Client: The target is an HTH hxlR-type domain-containing protein from Methanobrevibacter: MNVNTQLKNFPIDNVIQLIRKKWVVQIINDLFFGKTRFHEFKEDKPKLSNRVLSSCLKEMEDNGLIKRIVDKYDKKNVRYYLTEKGRSLNKIIYEMAIFSVDSEDYTDQTKDELKTVFKERLL

The starting nanobody is: QLQLVETGGGLVKPGGSLRLSCVVSGMLDSASILAWVRQAPGKELEWVSSIYLSDGDTYYEDSVKGRFTISTDNAKNTLYLQMSSLKPEDTAVYYCAIFIYIMGVWITLHWGQGTQVTVSS

Co-folded model of the target and the binder:
Amino acid sequence: MNVNTQLKNFPIDNVIQLIRKKWVVQIINDLFFGKTRFHEFKEDKPKLSNRVLSSCLKEMEDNGLIKRIVDKYDKKNVRYYLTEKGRSLNKIIYEMAIFSVDSEDYTDQTKDELKTVFKERLL
Amino acid sequence: QLQLVETGGGLVKPGGSLRLSCVVSGMLDSASILAWVRQAPGKELEWVSSIYLSDGDTYYEDSVKGRFTISTDNAKNTLYLQMSSLKPEDTAVYYCAIFIYIMGVWITLHWGQGTQVTVSS
Repeated sequence: MNVNTQLKNFPIDNVIQLIRKKWVVQIINDLFFGKTRFHEFKEDKPKLSNRVLSSCLKEMEDNGLIKRIVDKYDKKNVRYYLTEKGRSLNKIIYEMAIFSVDSEDYTDQTKDELKTVFKERLL
Repeated sequence: QLQLVETGGGLVKPGGSLRLSCVVSGMLDSASILAWVRQAPGKELEWVSSIYLSDGDTYYEDSVKGRFTISTDNAKNTLYLQMSSLKPEDTAVYYCAIFIYIMGVWITLHWGQGTQVTVSS
């Protein structure tokens, strides 16, 4: 018996497809905190290879989350910025960050400082 | 609450040595980064050295490499900066500080009050 496999898409599936890769959420977070350059995304992620990062950024661009801009004065300098669509993920990134902070065994002072920074930069 | 108290500053001749100490009171996260930061008269704050409590890794500003050594005691209650081959350009107020870097975010948890180091003939 063939179960009906033409189920309607749930709205959340669209968001899941945008952020499901390992590095996408981390790079969106980096962009909210002011990183714009290829090497900046890598410098705190030793397991992120150039090939994986290039693929991730290309997919994010194709999905309309970021835009790639070449520097007017130095064509070797490339910067990445969130689009309006990419910025609309701010509350999702914020809640993921709050959940992660509360899941760690940080002191209350550290939790409070982190939550303040995330609120200011993401909300 | 965290408290930081620096000692060990003073006047020393060029080529001399000093050891700075910073006593840490209060709870530290294992992810804490202990650091020395200095400010010469009329200059901006300059990072000098850091030690990561998580793994003990140490880092130094280029001008102090080979002359300064950062360390902690076994209980990780005291941060040290062993300074050797001191130069007049090392004259500054030295602060200990506690930072944390989590999820792409740098925060400063606390600063000490500073201790003066003067390198002069």

Consultant: All structures and binding outcomes here are computed, not measured.

Client: Numbering sequentially along each chain, what does M to V at position 103 of the binder do?

Consultant: This CDR3 methionine rests against the target's A97, S100 and F118, and its backbone hydrogen-bonds to target N29. Predicted affinity holds steady, so the start stays. Valine keeps all but the S100 contact, suggesting a smaller hydrophobic side chain suffices.

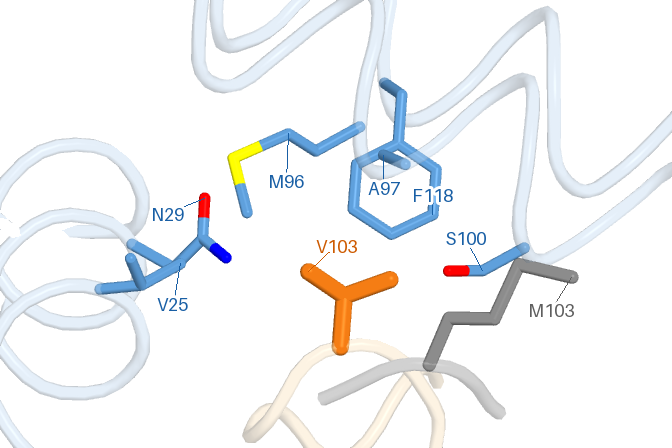
M to V at position 103 (old side chain gray, new orange), overlaid near target N29, A97, S100 and F118 (blue). In every panel, a dashed line is a polar contact in that particular model; a bond that most other predictions lack is treated as absent in the text.

Client: And I to V at position 102?

Consultant: I102, also in CDR3, touches target Y106 and L114. The calculation has no preference, and isoleucine stays. Valine loses Y106, but binder I100 picks it up, perhaps compensating.

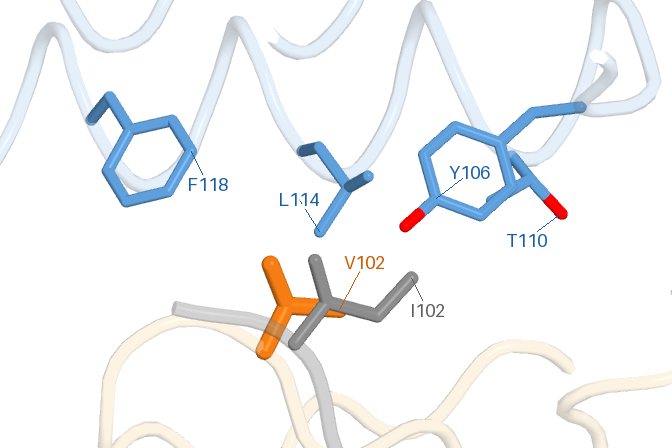
I to V at position 102, beside target Y106 and L114.

Client: What about D to W at position 29 with V to I at position 105?

Consultant: D29, in CDR1, lies against target Y106 and hydrogen-bonds to T107 and T110, while V105, in CDR3, meets target F33 and F118. This design is predicted to bind worse and is dropped. It cannot be placed reliably on the target. Losing aspartate's hydrogen bonds is a plausible cause, though either swap could contribute.

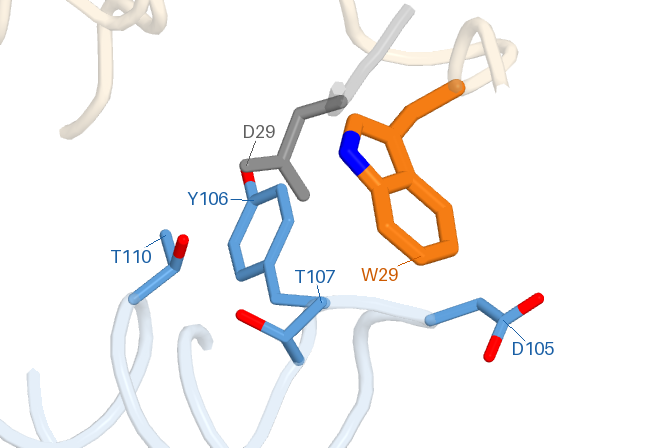
D to W at position 29, with target Y106, T107 and T110.

Client: How does I to M at position 102 fare?

Consultant: Replacing the isoleucine beside target Y106 and L114 leaves predicted affinity about the same, so the swap is not kept. Methionine reaches target S100, V101 and F118 instead, apparently trading one largely nonpolar patch for another.

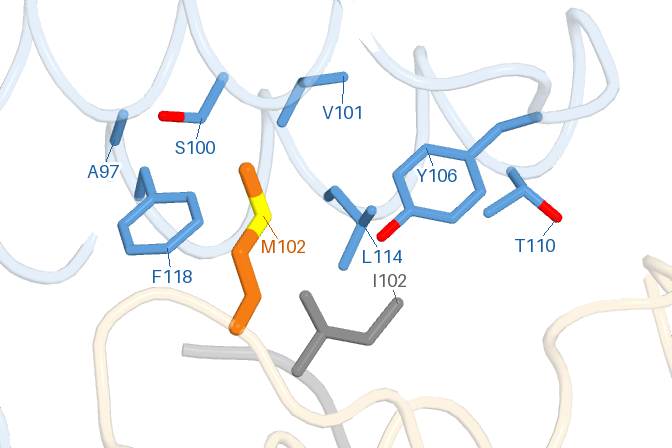
I to M at position 102, among target S100, V101, Y106 and F118.

Client: And F to R at position 99?

Consultant: This CDR3 phenylalanine has no stable contact with the target. The design is expected to be a far stronger binder and becomes the best design so far. Arginine makes no lasting contact either, but binder A31 and I100 now meet target Y106, and binder Y101 moves its hydrogen bond to the backbone of target D44. Direct contacts don't explain the gain; the swap may change how the loop sits.

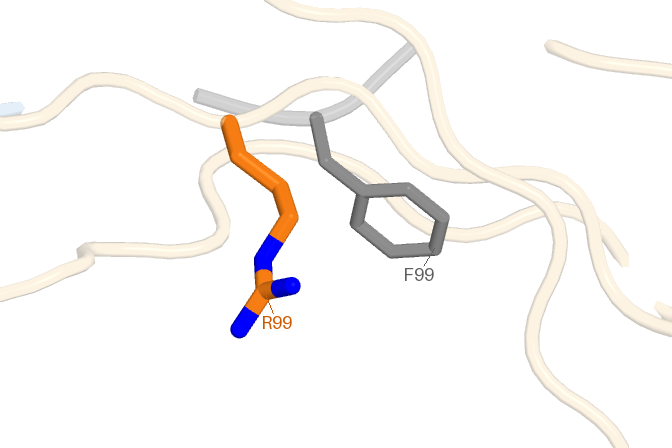
F to R at position 99, with no target residue near enough to show.

Client: What of D to L at position 29 plus I to H at position 102?

Consultant: Binder D29 hydrogen-bonds to target T107 and T110, and I102 now nestles among target S100, V101, Y106 and F118. Predicted affinity decreases, so neither swap is retained. The binder shifts, with leucine touching target D105 and Y106 and histidine hydrogen-bonding to S100 and Y106. Those new bonds may not repay the ones aspartate made.

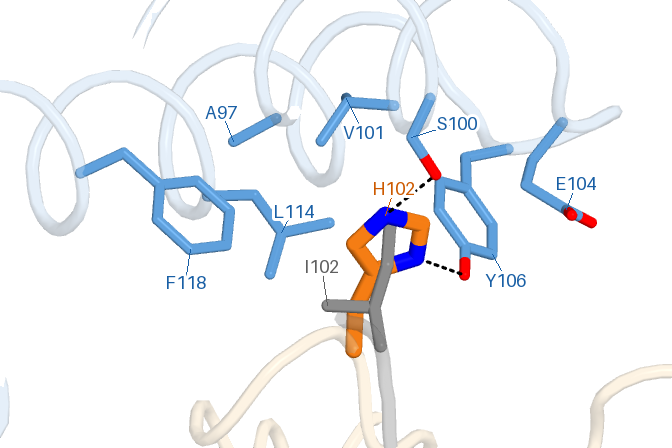
I to H at position 102, near target S100, V101 and Y106.

Client: And I to L at position 102?

Consultant: Isoleucine contacts target S100, V101, Y106 and F118. Leucine is predicted to bind about equally well and is not adopted. It keeps all of these except Y106, so the exact hydrophobic shape seems to matter little.

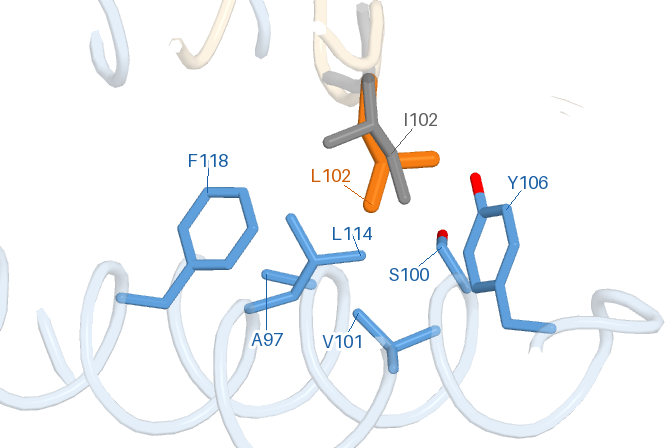
I to L at position 102, with target S100, V101, Y106 and F118.

Client: What happens with W to H at position 106 and I to V at position 107?

Consultant: In CDR3, W106 leans on target D44, and I107 on target F33, L114, V117 and F118. The pair is predicted to boost binding, giving a new best design so far. Histidine adds a hydrogen bond to D44, valine keeps the same hydrophobic partners, and the binder's framework E44 forms a salt bridge with target R79, though it also nears the like-charged E40. A small polar ring probably suits the aspartate, but the credit cannot be divided between the swaps.

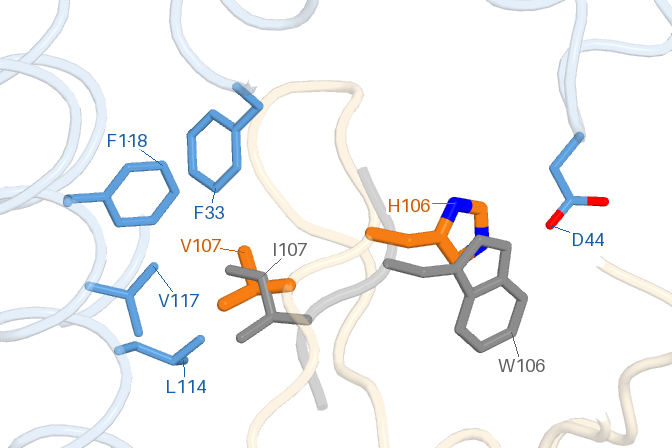
W to H at position 106 and I to V at position 107, with target F33, D44, L114 and V117.

Client: How about G to Q at position 104 with V to M at position 107?

Consultant: Binder G104 only grazes target Q26, D30 and K45, while V107 sits on target F33, L114, V117 and F118. The calculation disfavors this design, and it is set aside. Glutamine reaches target W23 and methionine keeps valine's partners, but the salt bridge to target R79 disappears. Either longer side chain might nudge the binder out of position.

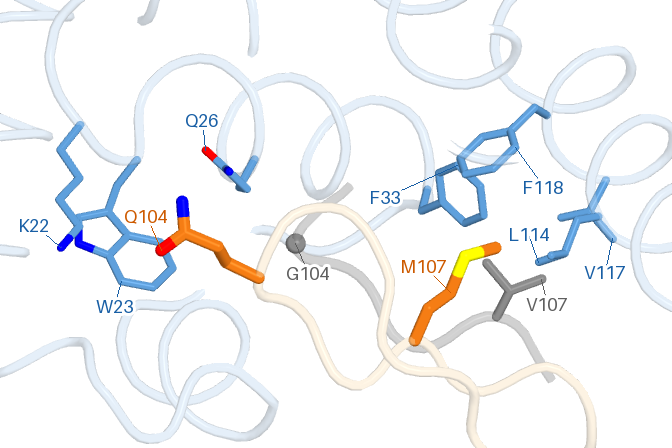
G to Q at position 104 and V to M at position 107, with target W23, F33, L114 and V117.

Client: And I to D at position 102?

Consultant: Isoleucine still lies among target S100, V101, Y106 and F118. Predicted affinity decreases sharply, so it stays. No dependable pose emerges for the variant, probably because burying a charge in this mostly nonpolar site is costly.

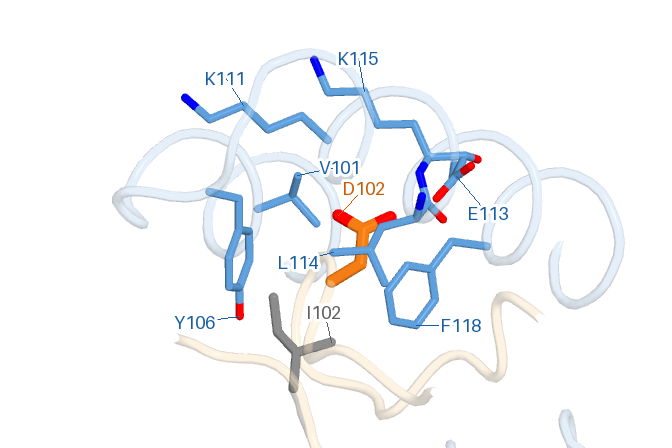
I to D at position 102, laid onto the earlier pose, with target V101, Y106, L114 and F118.

Client: What does G to F at position 104 do?

Consultant: The glycine just brushes target Q26, D30 and K45. With phenylalanine, the design is predicted to bind better and becomes the best design so far. The ring settles against target W23, Q26 and K45, and the backbone hydrogen-bonds to K45. Covering this unused surface likely outweighs the loss of binder M103's hydrogen bond to target N29.

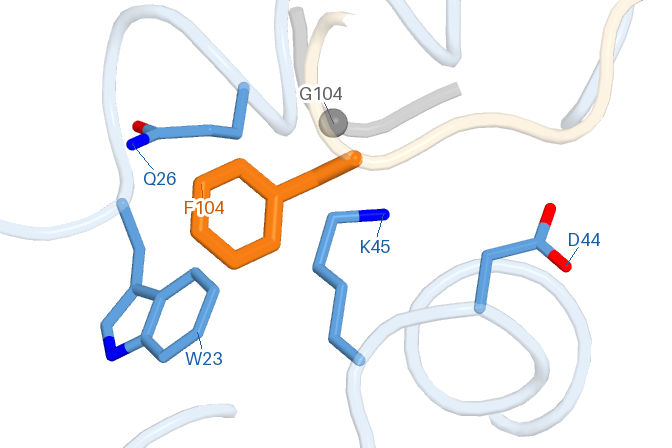
G to F at position 104, beside target W23, Q26 and K45.

Client: And D to G at position 29?

Consultant: The aspartate touches target Y106 and hydrogen-bonds to T110 and to both the side chain and backbone of T107. The variant is expected to be a much weaker binder and is discarded. Glycine holds no steady contact. Since this swap comes alone, it suggests that aspartate's hydrogen bonds anchor CDR1.

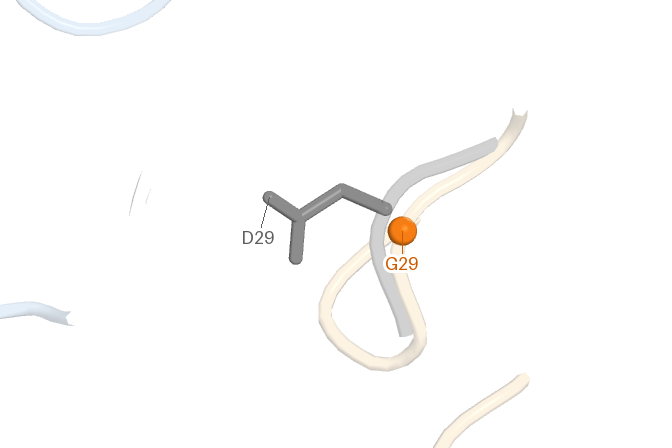
D to G at position 29, with the old binder laid onto the new pose and no target residue near enough to show.

Client: What about V to Y at position 105?

Consultant: Valine rests on target F33. Tyrosine is neither favored nor disfavored, so valine remains. The larger side chain keeps F33 and adds target K35, but binder D29 and M103 lose some packing, which may cancel the benefit.

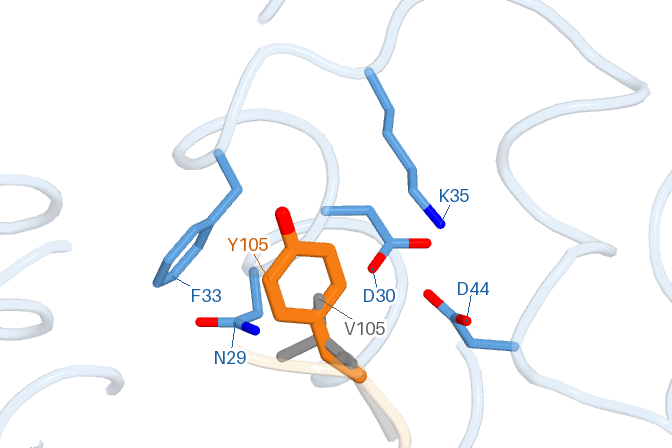
V to Y at position 105, near target F33 and K35.

Client: And Y to D at position 101 together with F to P at position 104?

Consultant: Binder Y101 lies against target D44 and hydrogen-bonds to its backbone, while F104 covers target W23, Q26 and K45. The pair is predicted to diminish binding greatly and is not kept. The model finds no trustworthy placement. Aspartate may repel target D44, and proline removes the aromatic ring and could distort the loop, but their effects cannot be separated.

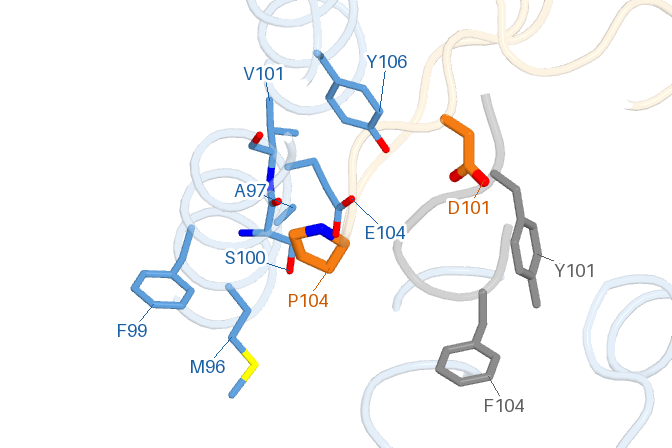
Y to D at position 101 and F to P at position 104, laid onto the earlier pose, with target M96, S100 and Y106.

Client: How does M to D at position 103 fare?

Consultant: Methionine lies along target M96, A97, S100 and F118. This design is predicted to bind far worse, so methionine stays. The variant's pose is uncertain. Valine's earlier tolerance suggests that the trouble is charge on a nonpolar helical surface, more than lost length.

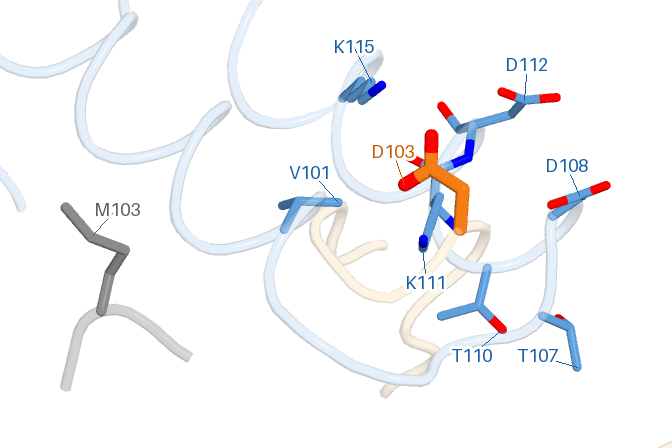
M to D at position 103, laid onto the earlier pose, with target V101, T110 and K111.

Client: Which design is best overall, and what does this target want?

Consultant: The best carries F to R at position 99, G to F at position 104, W to H at position 106 and I to V at position 107. It has a confidently modelled interface and is predicted to bind far better than the start: QLQLVETGGGLVKPGGSLRLSCVVSGMLDSASILAWVRQAPGKELEWVSSIYLSDGDTYYEDSVKGRFTISTDNAKNTLYLQMSSLKPEDTAVYYCAIRIYIMFVHVTLHWGQGTQVTVSS

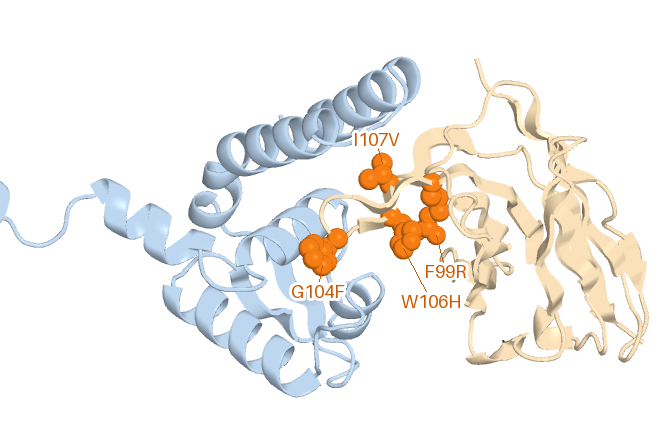
The whole final complex, with the target pale blue, the binder pale orange and the side chains changed from the start as orange spheres.

Consultant: The predictions favor a largely hydrophobic CDR3 flanked by polar anchors. Binder positions 102, 103, 105 and 107 suit nonpolar side chains against the target helices bearing F33, A97, V101, L114 and F118, with some freedom of size at 102, 103 and 105. Phenylalanine at 104 extends that coverage to target W23, Q26 and K45.

For the anchors, they favor aspartate at binder position 29, bonding to target T107 and T110. Tyrosine at 101 and histidine at 106 engage target D44, though both are assessed only in paired swaps. Arginine at 99 is strongly favored over phenylalanine, apparently through an indirect effect.

The predictions argue against replacing binder D29 or putting aspartate at 102 or 103. They also disfavor aspartate at 101 combined with proline at 104, and glutamine at 104 combined with methionine at 107.